The starting design was a 65-residue minibinder, two helices with a pair of strands between them in sequence, modelled against a carboxymuconolactone decarboxylase family protein.

Target sequence: MEILRSVKENVILKDEIENIAPFDDSKGNEHLMRLSPLPEADWDDQVRMSLRGMLPRERQNPEGAGPALSTLVNHPELTRDFLIFSTRMLYRNSLPPRLRELAILRVATRRNCAYEKTHHIIIAQEEAGLTPAEIESAMRGEALVEPDITVLRAVEELEVDSIVSDETWAALSEYFDKRQLMDFVFTVGCYGLMAMAFNSFGIEPDHESE

Starting binder sequence: MSAEEYKRDKEAFYESFLNGGEDELYTLELEEVSSSSGEEEPVPVPVPKDEEALRIVLRLIRLLF

In silico complex, binder last:
């Protein structure tokens, strides 16, 4: 059964997400949480300043903020700086959304980050219009057409060598201007950083989606 | 939700996060905030303007990463 059949429904089900690229936790029945969400009693003004303009007061608690934000705010100053950078890479990225999401899906898969995978499957469908088949292929590092092929090759080179080869850089430069080239490299880096943090801290995927 | 609505909502969310202020999703309400002197003082903070905006903001928060 191909993911293409689910295109008619415009959604990938949670069960299909885990079947496509499951996060392996077979050593036990639990994820190891190394850092826990900041307890509600400790949500002081410094924490609120780190999230200024984002959360309404009644959601400034672990349940309301979700597992990622509530864990990150254990370090409020770092979290504010990281959010400024990461929201730019998601919301003000100069890449076409399709190509941005191809890169992110591949990074999340290579880094085995279930948090990023589950959320970016949604964003890829809703914002970028990727089909389920395209999403599955991107997670495997495969594409059928340019520029998708070159984008995924460049992600592989960055993940393996920490540099884009001369040939791949020349090919990317046919599709991307200077700003887009910078945003591409920083997108791969940002989501690699995020994956390392989320995996190391034991941040689990959000179970609620609309 | 259409791609245009999603893009518009992301812009409003992002601007509120960076700068505060009113827009398509947010209005300003006074909230008591502790000052450096320890005294409570009212400051304007962006809050979702209605239930639909709240739902949109919460979904965007869950998709931040």
């Amino acid at each position: 059964m191909e993911i293409l059949r689910s295109v008619k429904e415009n959604v990938i089900l949670k069960d299909e997400i885990e079947n496509i690229a499951p996060f392996d936790d077979s050593k036990g029945n639990e994820h190891l949480m190394r850092l826990s969400p900041l307890p509600e009693a400790d949500w002081d003004d410094q924490v609120r300043m780190s999230l200024r303009g984002m959360l309404p007061r009644e959601r400034q608690n672990p349940e309301g903020a979700g597992p990622a934000l509530s864990t990150l705010v254990n370090h409020p100053e770092l979290t504010r700086d990281f959010l400024i950078f990461s929201t730019r890479m998601l919301y003000r990225n100069s890449l076409p959304p399709r190509l941005r999401e191809l890169a992110i899906l591949r990074v999340a898969t290579r880094r085995n980050c279930a948090y990023e995978k589950t959320h970016h499957i949604i964003i890829a469908q809703e914002e970028a219009g990727l089909t389920p088949a395209e999403i599955e292929s991107a997670m495997r590092g495969e594409a059928l057409v340019e520029p998708d092929i070159t984008v995924l090759r460049a992600v592989e080179e960055l993940e393996v060598d920490s540099i884009v080869s001369d040939e791949t850089w020349a090919a990317l430069s046919e599709y991307f201007d200077k700003r887009q080239l910078m945003d591409f490299v920083f997108t791969v880096g940002c989501y690699g950083l995020m994956a390392m943090a989320f995996n190391s801290f034991g941040i689990e995927p959000d179970h609620e989606s609309e | 939700m259409s791609a245009e609505e999603y893009k518009r909502d992301k812009e409003a969310f992002y601007e509120s996060f960076l700068n505060g202020g009113e827009d398509e999703l947010y209005t300003l309400e006074l909230e008591e905030v502790s000052s450096s002197s320890g005294e409570e003082e009212p400051v304007p903070v962006p809050v979702p303007k209605d239930e639909e905006a709240l739902r949109i903001v919460l979904r965007l928060i869950r998709l931040l990463f």

The binder's first helix lay along target I84, T87, R88, Y91 and R92. Its strands reached target D45 and the G53–P56 loop, its second helix ran from that loop to target I123, and its terminal F65 sat in a largely hydrophobic pocket. All structures and binding outcomes here were computational predictions, and none was measured.

Each trial edited the binder and was compared with the reference, the best design up to that point.

## Trial 1: N19→R and L58→F

N19 in the first helix grazed target R52, while L58 in the second rested on target R59. With both replaced, the design scored below the reference. No reliable pose emerged, so neither larger side chain could be singled out.

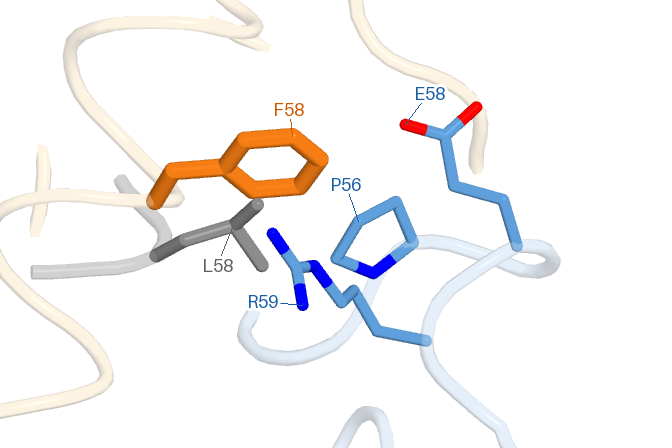
L58→F near target P56, E58 and R59, with the old side chain gray, the new one orange and target residues blue. Throughout, dashed lines are the polar contacts of just the one model drawn; only those that persist from model to model count as bonds in the text.

## Trial 2: E31→K and L64→F

E31 on the first strand formed a salt bridge with target R57, and L64 in the tail touched target M54 and L69. The variant was expected to be a weaker binder and could not be placed confidently. Charge repulsion and crowding by the new ring were both plausible causes.

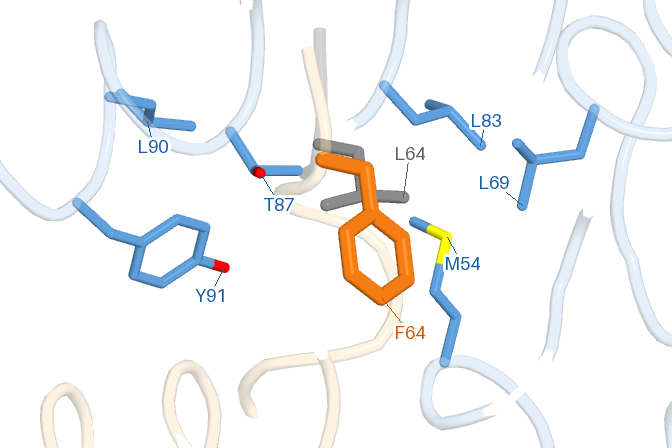
L64→F among target M54, L69, L83, T87, L90 and Y91.

## Trial 3: E11→N and P48→R

E11 in the first helix paired with target R92, and P48 on the second strand lay against target P56. This design came out behind in the prediction. Its pose was uncertain, though losing either the charge pair or proline's rigidity could have hurt.

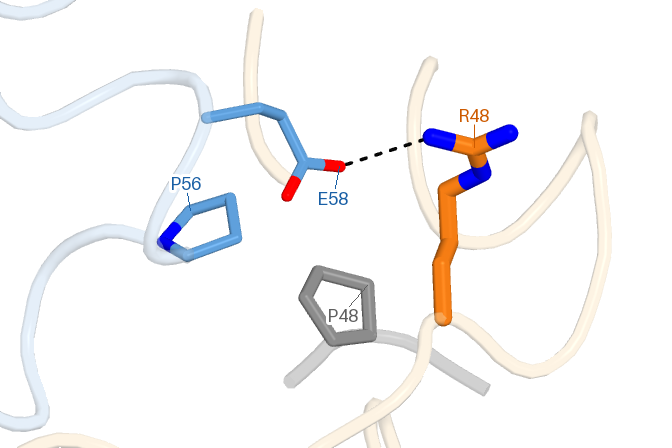
P48→R beside target P56 and E58.

## Trial 4: F17→I

F17 in the first helix contacted target M54, R80, L83 and I84. The isoleucine variant scored above the reference and replaced it. I17 kept a backbone hydrogen bond to target R80 and met target M54 and T87. Binder F13 also gained target T87 and binder Y26 gained target G53, although binder S34 lost its hydrogen bonds to target D45. The smaller hydrophobic side chain may have let its neighbours settle closer.

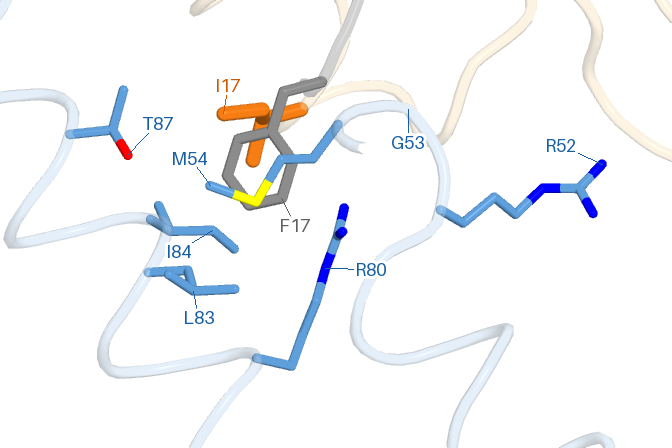
F17→I among target M54, R80, L83, I84 and T87.

## Trial 5: I61→V

I61 in the second helix leaned on target L55. Shortened to valine, it left the design behind in the prediction. V61 touched both target M54 and L55, and binder L58 and L64 gained contacts, so the contacts did not explain the decline.

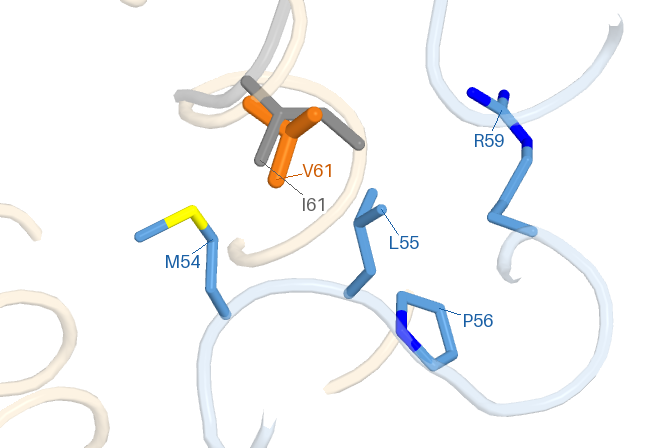
I61→V beside target M54, L55, P56 and R59.

## Trial 6: K10→L and L18→F

In the first helix, K10 lay against target Y91, near the like-charged target R100, and L18 brushed target R80 and I84. The pair scored far below the reference and gave no dependable pose. Any relief of charge repulsion was apparently outweighed, but either edit could have been responsible.

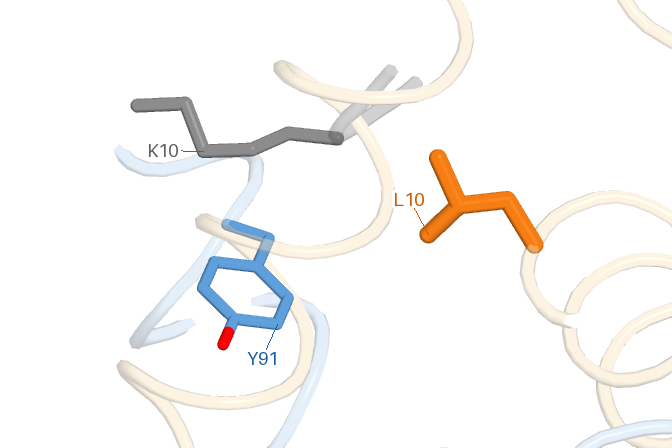
K10→L near target Y91, overlaid on the earlier design's pose.

## Trial 7: S16→G and Y26→F

S16 in the first helix hydrogen-bonded to the backbone of target G53. Y26 on the first strand touched that glycine and bonded to the backbone of target M54. The result was expected to be a weaker binder. G16 only skimmed target R52 and G53, and F26 scarcely reached that glycine. Loss of the tyrosine hydroxyl, or glycine's tendency to loosen a helix, may have contributed.

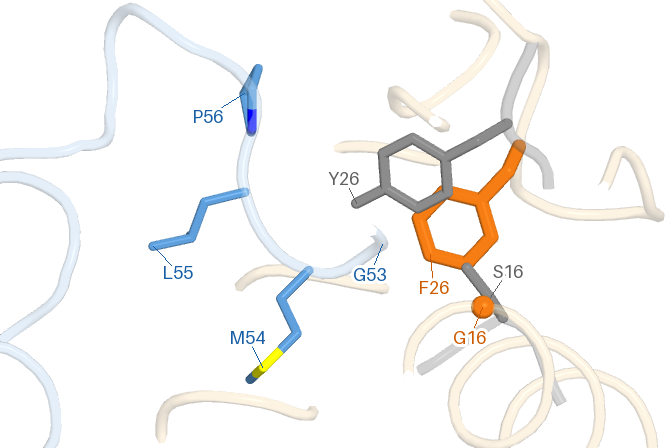
Y26→F and S16→G along target G53, M54, L55 and P56.

## Trial 8: K10→Q and S16→V

K10 rested on target Y91, and S16 bonded to the target G53 backbone. The edited design came out far behind in the prediction, with no trustworthy placement. This second setback involving K10 suggested that lysine's length or charge mattered, although neither trial isolated it.

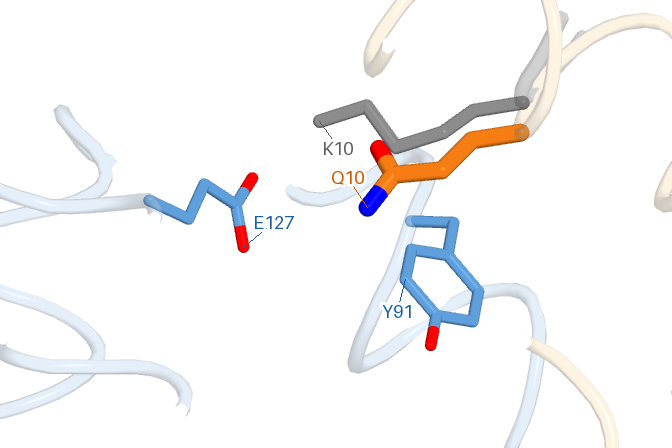
K10→Q near target Y91 and E127.

## Trial 9: L18→A

L18 made only glancing contact with target R80 and I84. Alanine there scored far below the reference, and the pose was unresolved. Such light contacts did not account for so large a loss in this sequence background.

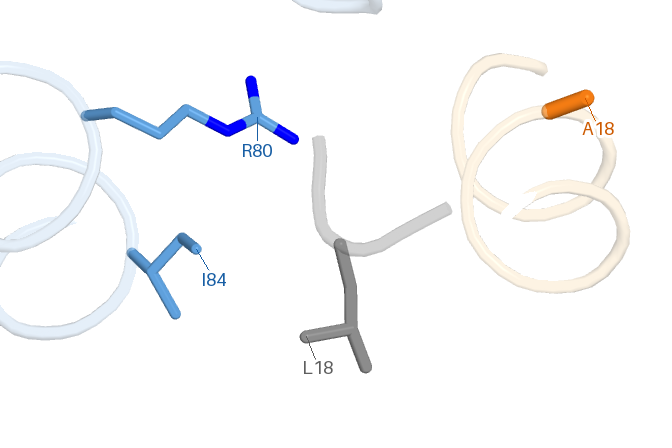
L18→A near target R80 and I84, overlaid on the earlier design's pose.

## Trial 10: F13→V and Y14→A

These first-helix rings covered a broad patch, F13 on target M54, T87 and Y91, and Y14 on target I84, T87, R88 and R92. The variant was expected to be a far weaker binder. It had no convincing pose, probably because the two small side chains together offered too little packing surface.

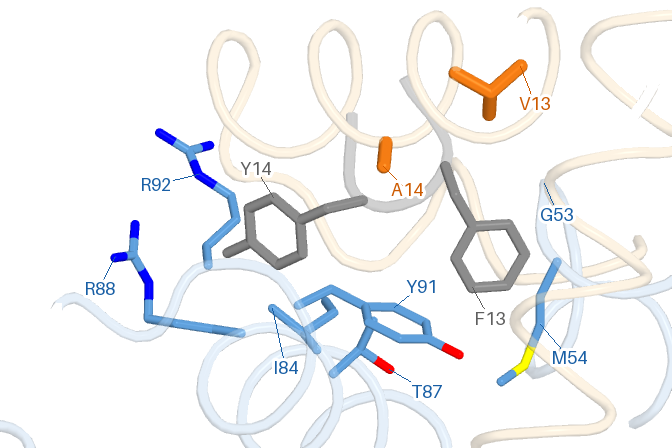
F13→V and Y14→A near target M54, I84, T87, R88, Y91 and R92, overlaid on the earlier design's pose.

## Trial 11: D23→N and I61→V

D23, in a binder loop, had no persistent target contact, while I61 touched target L55. Together the edits came out ahead in the prediction, and both were carried forward. N23 still lacked a steady partner, V61 met target M54 and L55, and binder Y26 and S34 gained hydrogen bonds to target G53 and D45, respectively. Since I61→V alone had hurt, the gain pointed to D23→N, alone or in combination, perhaps through a change in the loop's charge or shape.

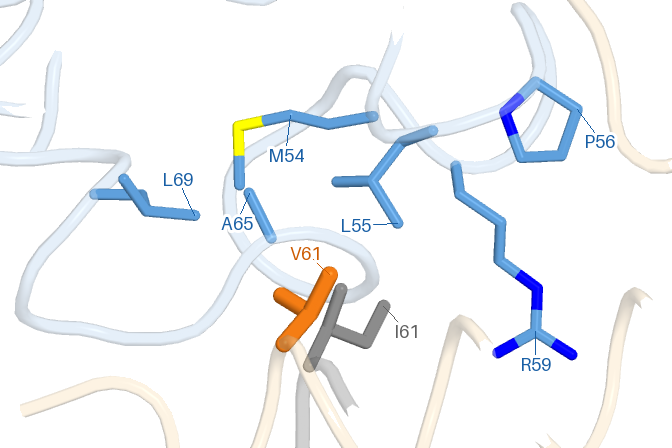
I61→V among target M54, L55, P56, R59, A65 and L69.

## Trial 12: S16→Q and L58→E

S16 touched and hydrogen-bonded to target G53, and L58 lay along target R59. The variant scored far below the reference and could not be positioned reliably. Glutamate might have paired with the arginine, but lost hydrophobic packing or glutamine's extra length may have cost more.

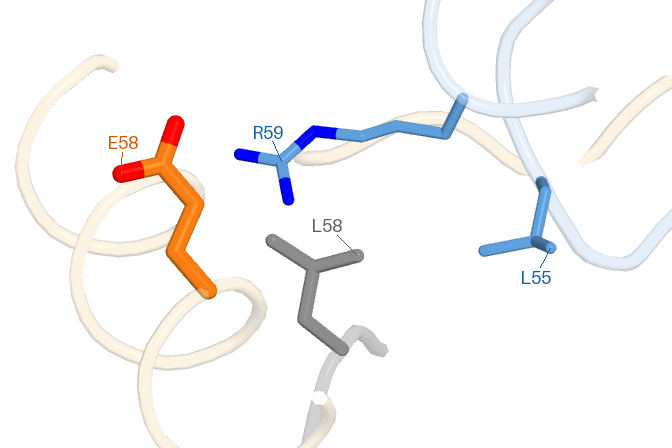
L58→E near target L55 and R59, overlaid on the earlier design's pose.

## Trial 13: K7→Q and L18→A

K7 in the first helix had no stable partner on the target, and L18 now rested on target I84. This design was expected to be a stronger binder and became the reference. Q7 grazed target Y91 and A18 grazed target I84. Binder I17 picked up packing against that isoleucine, and binder L64 gained a backbone hydrogen bond to target H119.

L18→A had been very costly in trial 9, so its effect evidently depended on context. Removing a positive charge from a helix facing several target arginines may have helped, but the edits from trial 11 were also present.

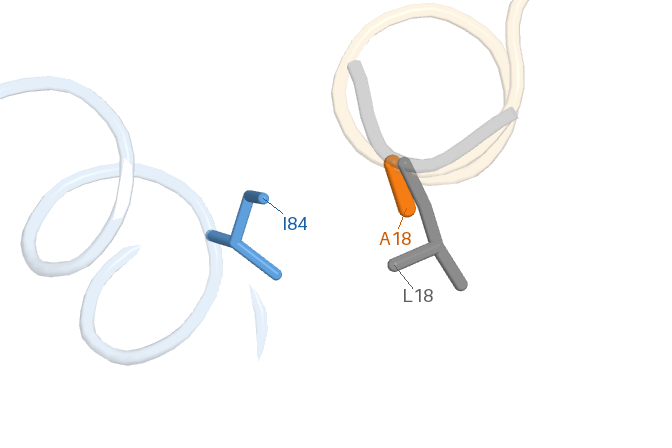
L18→A beside target I84.

## Trial 14: S16→V

S16 still held target G53 through packing and a hydrogen bond. Valine scored above the reference and was kept. V16 had no lasting target contact, but binder I17 shifted from target I84 and T87 to G53, binder V45 gained target M49, and binder F13 lost target M54. The benefit may have come from this reseating. The serine's bond was dispensable here, which cast more suspicion on K10→Q in trial 8.

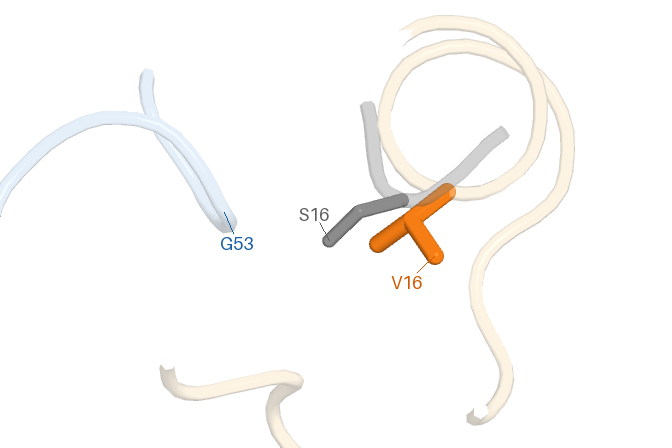
S16→V beside target G53.

## Trial 15: Q7→W and V57→K

Q7 lightly touched target Y91, and V57 in the second helix sat against target M54. The pair came out far behind in the prediction. W7 found no steady partner, while K57 kept the methionine contact and bonded to the target G53 backbone. Binder Y26 lost its bond to that backbone, and binder I17 lost its bond to target R80. The lysine may have disturbed this network, though the bulky tryptophan could not be excluded.

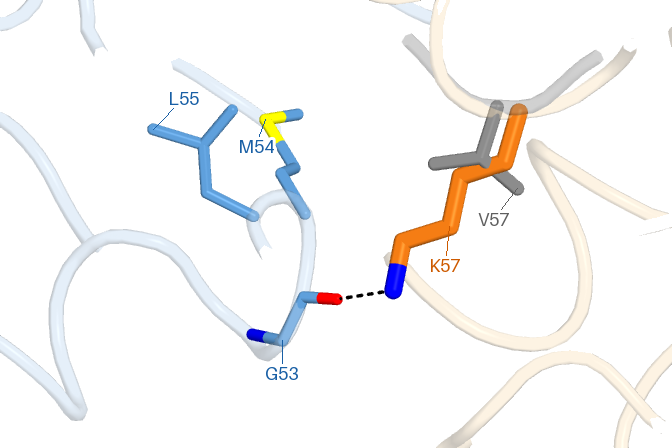
V57→K beside target G53, M54 and L55.

## Trial 16: V33→N

V33 on the first strand packed against target D45. The asparagine variant scored below the reference. N33 hardly reached the aspartate, and binder V45 lost target M49. Valine's branched shape suits a strand and probably held this edge of the interface in place better.

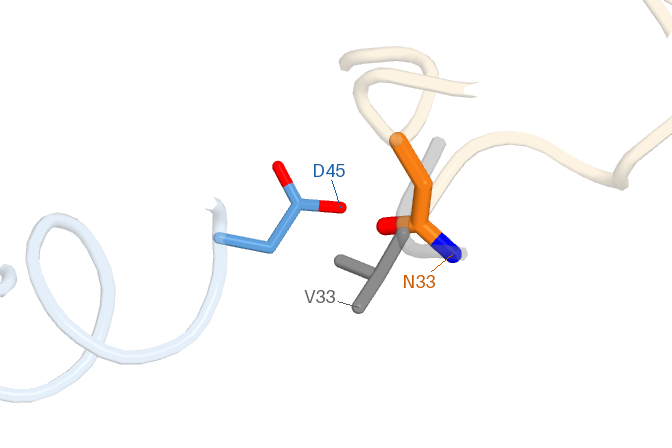
V33→N beside target D45.

## The best design and what the target favored

The best design came from trial 14 and carried K7→Q, S16→V, F17→I, L18→A, D23→N and I61→V. It was expected to be a far stronger binder than the start, and its interface was predicted with confidence.

Final binder sequence: MSAEEYQRDKEAFYEVIANGGENELYTLELEEVSSSSGEEEPVPVPVPKDEEALRIVLRLVRLLF

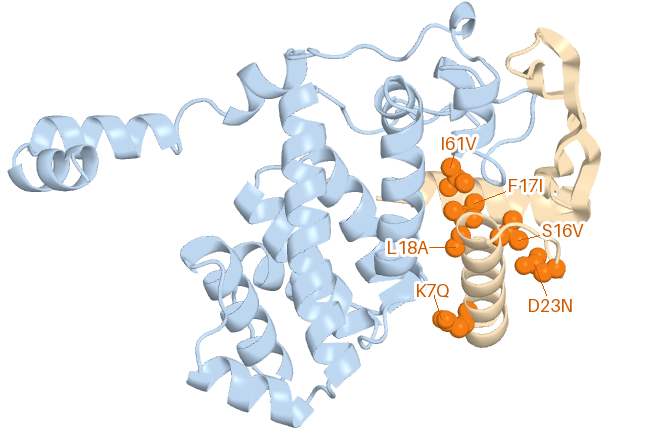
The final complex, with the target pale blue, the binder pale orange and side chains that differ from the start as orange spheres.

In this model, binder F65 filled the pocket lined by target residues including L69, F82, Y115 and F198, while binder E15 and R59 formed salt bridges with target R92 and E126, respectively. None of those binder positions was varied.

Among the positions tested, the predictions favored aromatic side chains at binder 13 and 14 over target T87–R92, isoleucine over phenylalanine at 17 beside target M54, and valine at 33 against target D45. Paired edits gave less direct support for keeping binder K10 on target Y91, binder E11 by target R92, the binder Y26 hydroxyl by the target G53 loop, and aliphatic side chains at binder 57, 58 and 64. Alanine at binder 18 and valine at 61 were favored only alongside other edits. The predictions argued against stripping the first helix of both central rings, and against combinations that put charged or bulkier side chains against the target's M54–R59 loop.